# Substitutions in a nanobody against a DUF3426 domain-containing protein

The target was a DUF3426 domain-containing protein from Methylobacterium, possibly a single domain of it: MAFSLTGPVRADAPLAVEARLHTPPDSHEPQRALVAVSNAGPDAVARLTLACTFLGGDDATLERGTATIGPVAAGETARAEVIYYGWPRARRVACARTGP

The starting nanobody, numbered sequentially like the target, was: QVKLEESGGGLVQAGGSLRLSCAASGRTLIILGMGWFRQTPGKERELVAAIRFRTGITHYADSVKGRFTISRDNAKSTVYLQMNSLKPEDTAVYYCAAFYLYERNSYWGPGTQVTVSS

Modelled complex:
């Protein structure tokens, strides 16, 4: 039995935001948060703002960075980078959508 | 061309103090972070202190906390390292380094020798 959801749906569940920390072996290059945003909803998201927090030992905040990403089409994953221009090296990164 | 110049190194007795300076000059680029590193022969280079240039947030290696202070002067594009209560273990070549906005790599100075005698 076919099921069809044909009309626009109100805002879907939040976009899935995943991030991993890329640490170059050479301390001359900055670390980056490699962010993937997956849209499981039926509508494209034209643009969103991400915030990433770079964390050191004992989860002390080293830096915050932002990026704008989009569009993210329905069923697609879009990628972005947020760069940490500093020291010490972060041990991990946490990223989340902050707007809209 | 961007240039980093360290100054203020030298020979000092244990318990003494030194103040290092690192001035960035050349092209006008936006500095985002600066740091002091040190290296002794046969060992890997280590971060001593770092500062976020726009906010002033600092970080120190555990071995220097309470003895060393990093500070900045944004108008002069300069960072300082005040080193107090120096120990023979602080003997090393000290390097200044900086990240600039939109630059893929950091820039490094030639280093300055700090020697602490017992």
């Amino acid at each position: 039995m076919a099921f069809s959801l044909t009309g626009p749906v109100r805002a879907d569940a939040p976009l899935a935001v995943e991030a991993r920390l890329h640490t170059p072996p050479d301390s001359h290059e900055p670390q980056r948060a490699l962010v993937a945003v997956s849209n499981a909803g039926p509508d494209a998201v034209a643009r969103l703002t991400l915030a990433c927090t770079f964390l050191g030992g004992d989860d002390a905040t080293l830096e915050r960075g932002t990026a704008t990403i989009g569009p993210v089409a329905a069923g697609e994953t879009a990628r972005a980078e947020v760069i940490y221009y500093g020291w010490p090296r972060a041990r991990r990164v946490a990223c989340a959508r902050t707007g809209p | 061309q961007v240039k980093l110049e360290e100054s203020g190194g030298g020979l000092v007795q244990a318990g003494g103090s030194l103040r290092l300076s690192c001035a960035a000059s050349g092209r006008t680029l936006i500095i985002l972070g600066m740091g002091w590193f040190r290296q002794t022969p046969g060992k890997e280079r280590e971060l001593v202190a770092a500062i976020r240039f726009r906010t002033g947030i600092t970080h120190y290696a555990d071995s220097v906390k309470g003895r060393f202070t990093i500070s900045r002067d944004n108008a002069k594009s300069t960072v300082y390292l005040q080193m107090n209560s120096l120990k023979p273990e602080d003997t090393a070549v000290y390097y200044c380094a900086a990240f600039y906005l939109y630059e893929r790599n950091s820039y490094w100075g030639p280093g300055t020798q700090v020697t602490v005698s017992s």

All structures and binding effects described here were inferred by computation, not observed in experiments.

## CDR contacts around the target's Y85 and W87

Once A97F was introduced, the nanobody became a weaker binder in the prediction. A97, in the binder's CDR3, had rested against the target's W87, whereas the mutant could not be placed reliably on the target. A phenyl ring is much larger than a methyl group and may have taken space that the tryptophan needed.

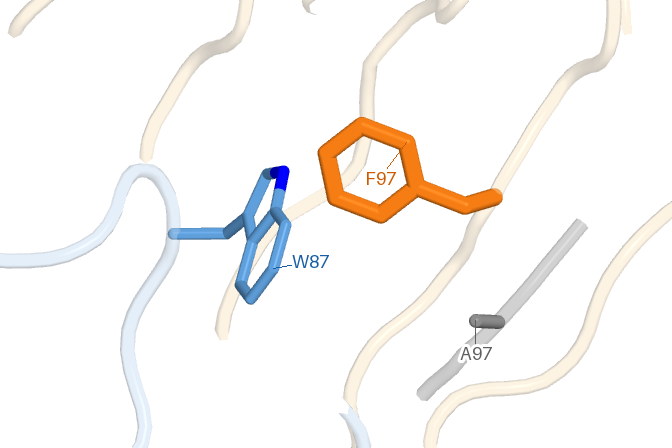
A97F beside the target's W87, with the old side chain in gray, the new one in orange and the target in blue. Throughout, dashed lines are the polar contacts of just the one model drawn; the text follows the consensus of the predictions, so the two can differ.

Swapping in R52V also lowered the predicted affinity. In the binder's CDR2, R52 had formed a salt bridge with the target's E63 and a hydrogen bond to the backbone of its Y85. Valine's side chain can do neither, which probably explains why no dependable binding arrangement emerged.

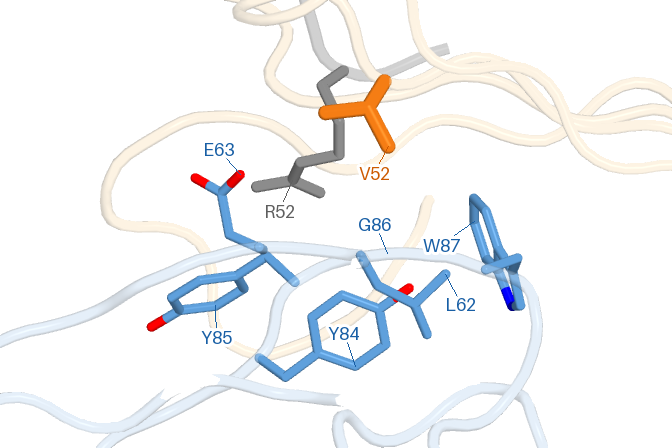
R52V with the target's L62, E63 and Y84 through W87.

The predicted affinity conferred by L32I and F99Y together trailed that of the working design, still the starting sequence. The binder's L32, in CDR1, had leaned on the target's Y85, while F99, in CDR3, had lain against the target's E29, P30, Y85, G86 and W87. One substitution moved a branch closer to the backbone and the other added a hydroxyl. The resulting complex was uncertain, and this mutant alone could not separate their effects.

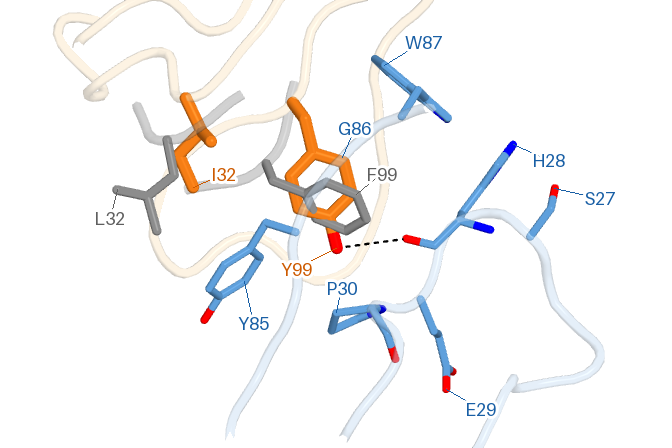
L32I and F99Y with the target's S27 through P30 and Y85 through W87.

My read on F99Y alone was a probable loss of predicted affinity. The model again failed to settle on a complex, so the tyrosine was enough to do harm without L32I. A buried hydroxyl needs both room and a hydrogen-bond partner, and the site between the target's P30 and W87 may have lacked either.

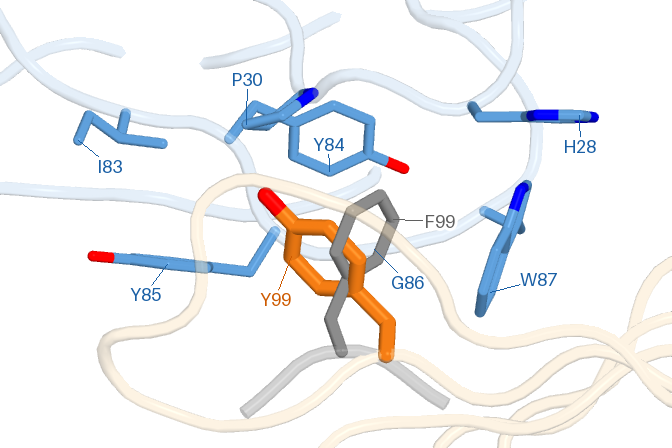
F99Y with the target's H28, P30 and I83 through W87.

Put simply, G33A made the binder stick more tightly in the model. The glycine, in CDR1, had only grazed the target's Y85 and W87, but alanine sat against W87. Its methyl group plausibly filled a small gap, and alanine also restricts the backbone more than glycine does. Although the binder's F99 lost contact with the target's E29, this mutant became the working design.

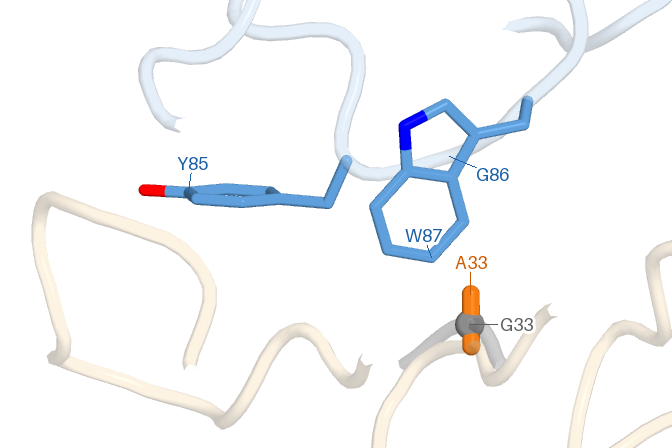
G33A with the target's Y85, G86 and W87.

## Charged and nonpolar positions across the binding face

With R104K in place, predicted binding was neither appreciably tighter nor weaker. The binder's R104, in CDR3, had been near the target's R32, another positive residue. Lysine kept that charge in the same neighborhood, so any repulsion presumably remained. The substitution was not kept.

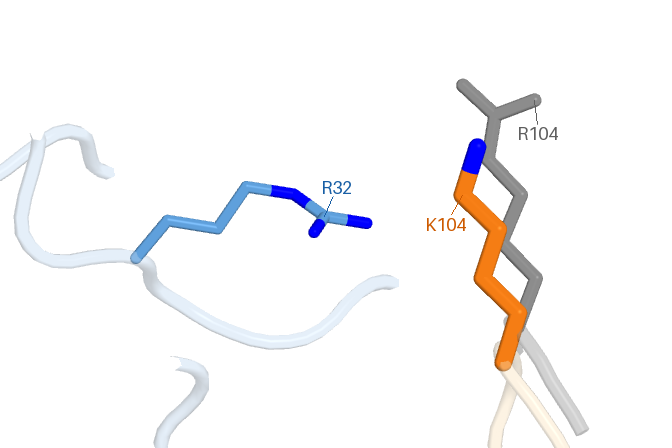
R104K beside the target's R32.

Swapping in L32K and R52E left a mutant expected to bind less strongly, and it adopted a different pose. Where the binder's L32 had touched the target's Y85, K32 lay against the target's E81 and I83 and hydrogen-bonded to the E81 backbone. The binder's E52 hydrogen-bonded to the target's Y85, giving up arginine's salt bridge with E63 and its bond to the L62 backbone. An acid would be a poor neighbor for E63, but neither substitution was tested separately.

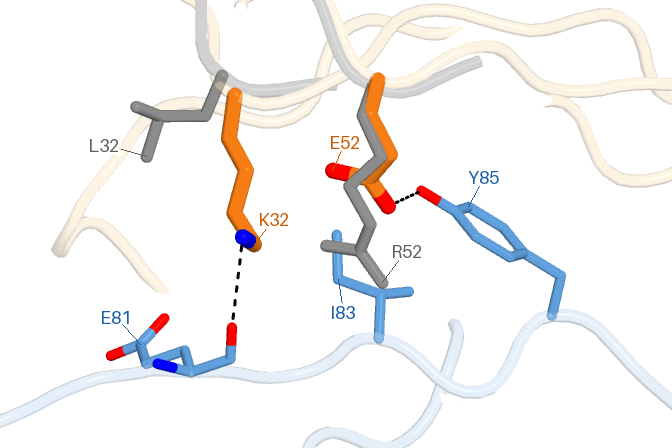
L32K and R52E with the target's E81, I83 and Y85, the old binder laid onto the new pose.

The computed affinity conferred by F99K fell far below that of the working design. The binder's phenylalanine had fitted against the target's P30, Y85, G86 and W87, and with lysine there was no trustworthy pose. Burying a charge without a partner is costly because the water around it must be stripped away. That fitted the milder loss with tyrosine's hydroxyl.

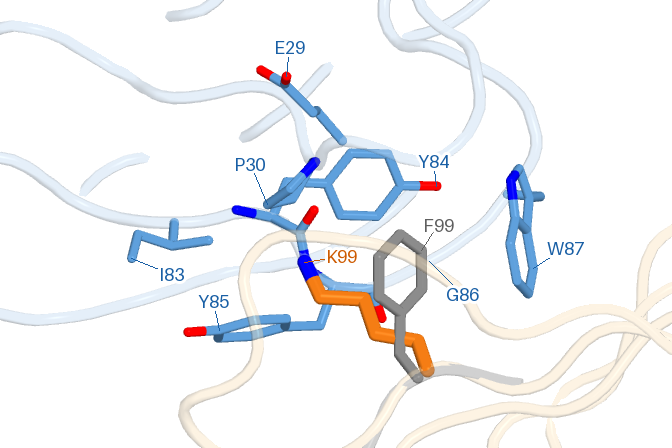
F99K laid onto the earlier design's pose, with the target's E29, P30 and I83 through W87.

For F99M, my read was a likely gain in predicted affinity. Methionine kept the contacts with the target's P30, Y85, G86 and W87, suggesting that the site needed a nonpolar side chain but not a ring. Its flexibility may have let the neighbors settle differently. The binder's F37 now touched the target's H28, the backbone of binder R45 hydrogen-bonded to that histidine, and binder L101 met the target's Y85.

In exchange, the binder's S106 lost its backbone-to-backbone bond with the target's H28 and its contact with W87, and binder W108 lost its hydrogen bond to H28. F99M joined G33A in the working design.

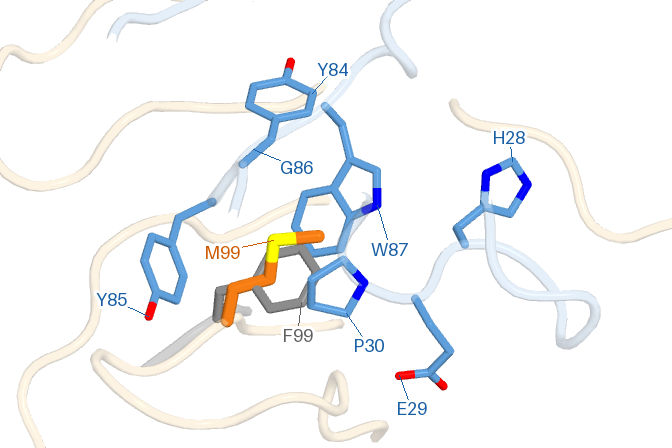
F99M with the target's H28 through P30 and Y84 through W87.

## CDR2 and the side facing the target's E63

In short, A50Y with Y100V made the modelled binder hold on far less tightly. A50, in CDR2, had been in contact with the target's W87, while Y100, in CDR3, had only brushed the target's Y85. The mutant gave no credible complex. Crowding of W87 by the new tyrosine was a natural suspect, though losing Y100 could also have altered the CDR3 loop.

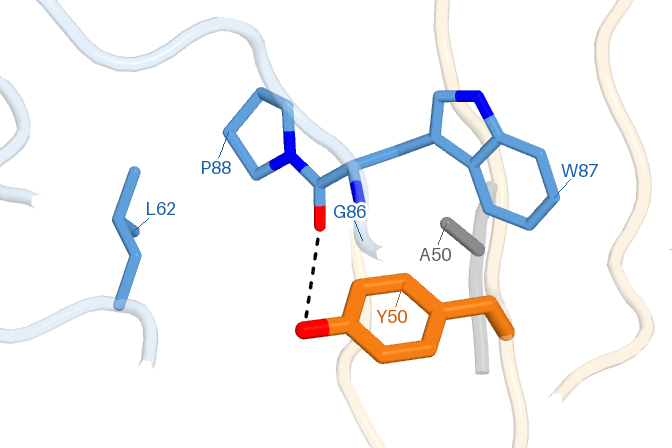
A50Y with the target's L62, G86, W87 and P88.

Once R52W was introduced, the nanobody was predicted to be a much weaker binder. By this stage, binder R52 paired with the target's E63 and hydrogen-bonded to its Y84 and to the backbones of L62 and W87. Tryptophan left the binding arrangement unresolved. Its rigid, mostly nonpolar rings were probably ill suited to these polar partners.

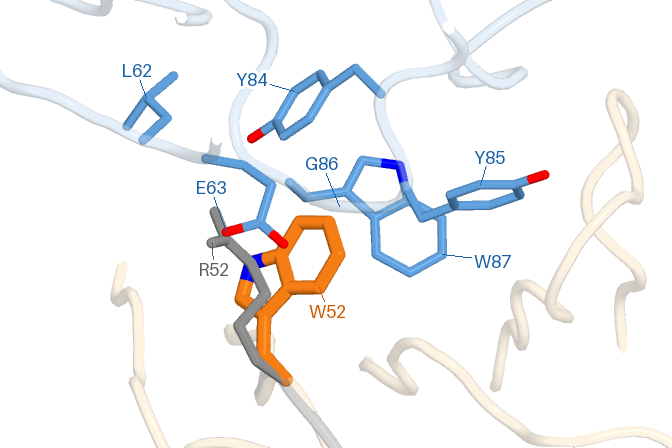
R52W laid onto the earlier design's pose, with the target's L62, E63 and Y84 through W87.

Swapping in R52N and S106A produced a stronger predicted binder. N52 dropped arginine's wider network but hydrogen-bonded to the target's E63, and the binder's nearby R54 took over the salt bridge. In CDR3, A106 gave up serine's hydrogen bond to the backbone of target H28, kept a backbone bond to target E29 and came to rest against W87. The binder's W108 also gained a hydrogen bond to E29.

Neither substitution could be credited alone. Still, the result suggested that position 52 could do without a charge if it offered E63 a well-placed hydrogen-bond donor. Both substitutions were carried into the working design.

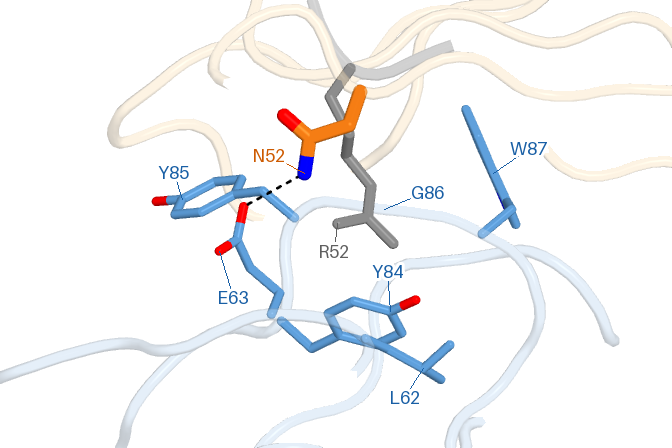
R52N with the target's L62, E63 and Y84 through W87.

## CDR3 and CDR1 beside the target's loops

The affinity predicted with N105P was far lower than that of the working design. The asparagine, in CDR3, had made only glancing contact with the target's E29 and P30, and proline did little more with H28 and E29. The larger changes were elsewhere. The binder's A106 gained packing and a backbone bond with the target's H28, and W108 gained a hydrogen bond to it. However, binder F37 and R45 lost their hold on H28, and binder R104 stopped packing against target R32. Proline restricts the backbone, so it may have reshaped the loop unfavorably.

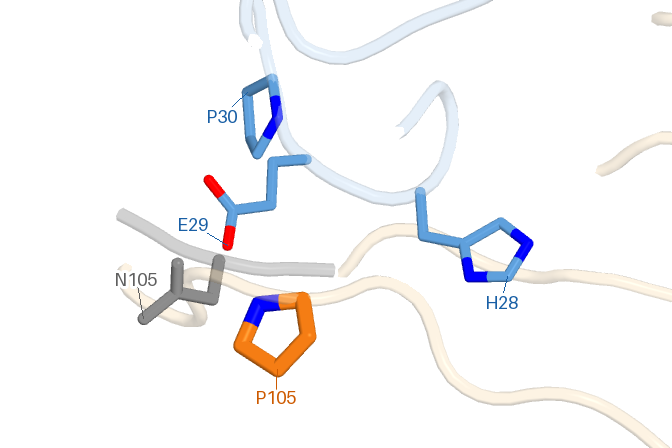
N105P with the target's H28, E29 and P30.

My read on Y102R was probably no real difference in computed affinity. This CDR3 position hydrogen-bonded to the target's Y85 through its own backbone, which arginine did just as tyrosine had. That may explain why such a different side chain was tolerated, even though the binder's L101 lost contact with Y85. The working design kept Y102.

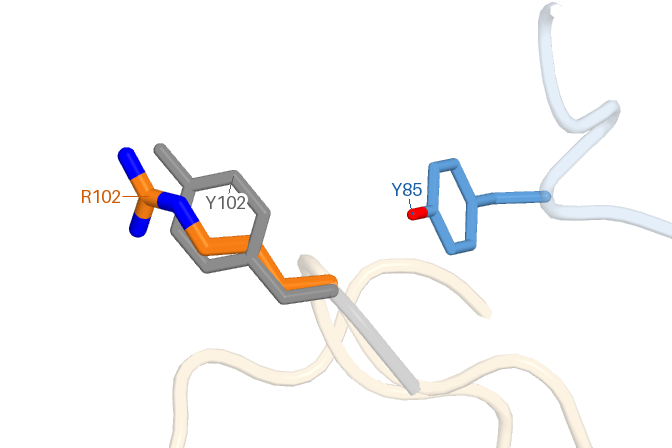
Y102R beside the target's Y85.

Put simply, G35Y made the binder's predicted grip far weaker. G35, at the end of CDR1, had scarcely touched the target's W87, and the tyrosine mutant had no reliable placement. Light contact need not mean spare room: glycine may have been leaving the space that the tryptophan occupied.

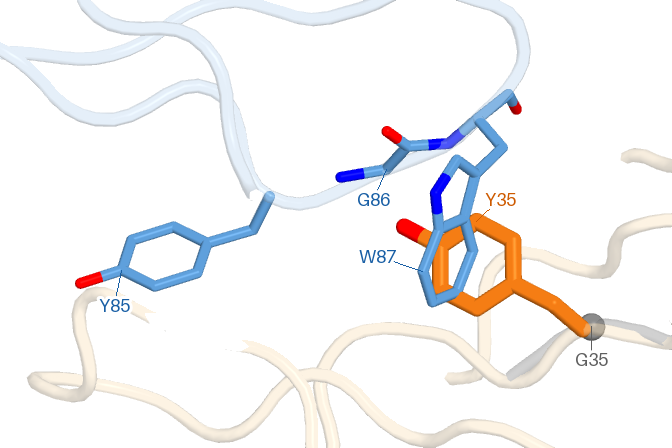
G35Y laid onto the earlier design's pose, with the target's Y85, G86 and W87.

Once E103M and A106H were introduced into CDR3, the expected binding became much weaker. M103, like the glutamate before it, only skimmed the target's I83 and Y85. Where alanine had touched the target's W87 and bonded to E29, H106 lay against H28, E29, P30 and W87 and hydrogen-bonded to the backbones of S27 and H28.

Meanwhile, binder F37 and R45 lost the target's H28, and binder L101 lost Y85. The same H28 contacts had disappeared with N105P, hinting that they were worth more than their replacements, though the two substitutions here could not be judged separately.

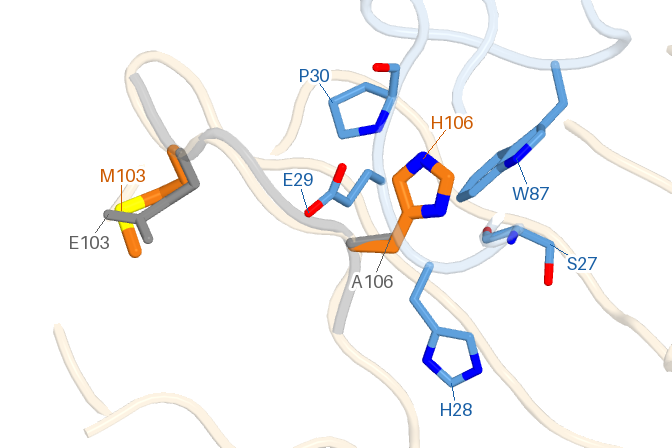
E103M and A106H with the target's S27 through P30 and W87.

Swapping in G35L left a far weaker predicted binder. The glycine's faint contact with the target's W87 gave way to a complex that could not be modelled with confidence. Since both leucine and tyrosine did badly here, bulk was a likelier cause than polarity.

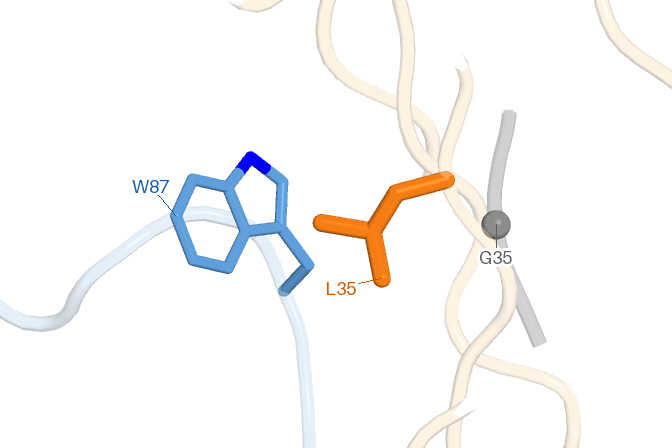
G35L beside the target's W87.

## The interface as a whole

The best design carried G33A, R52N, F99M and S106A. It was predicted to bind far better than the starting nanobody, and its interface was modelled with confidence.

Its sequence was: QVKLEESGGGLVQAGGSLRLSCAASGRTLIILAMGWFRQTPGKERELVAAINFRTGITHYADSVKGRFTISRDNAKSTVYLQMNSLKPEDTAVYYCAAMYLYERNAYWGPGTQVTVSS

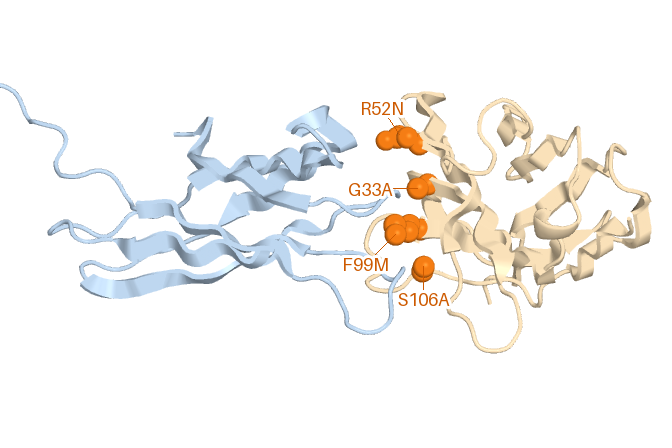
The final complex, with the target in pale blue, the binder in pale orange and the side chains that differ from the start as orange spheres.

The predictions favored a close, nonpolar pocket for the target's W87, lined by the binder's A33, F37, L47, A50, A97, M99 and A106. Alanine suited position 33, while larger residues fared badly at 35 and 97 and, in paired substitutions, at 50 and 106. Position 99 did best with methionine and poorly with a hydroxyl or a charge. Around this core, binder L32, L101 and the Y102 backbone met the target's Y85, and binder L47 and H59 covered its P88.

At the edges, the models favored hydrogen-bond donors and positive charge facing the target's E63, supplied by binder N52 and R54. Binder R104 ended up paired with target E81 despite the nearby target R32. Designs also tended to do better when binder F37 and the R45 backbone held the target's H28. The substitutions to avoid, by these predictions, were added bulk around W87, nonpolar residues or probably an acid at binder position 52, and proline at binder position 105.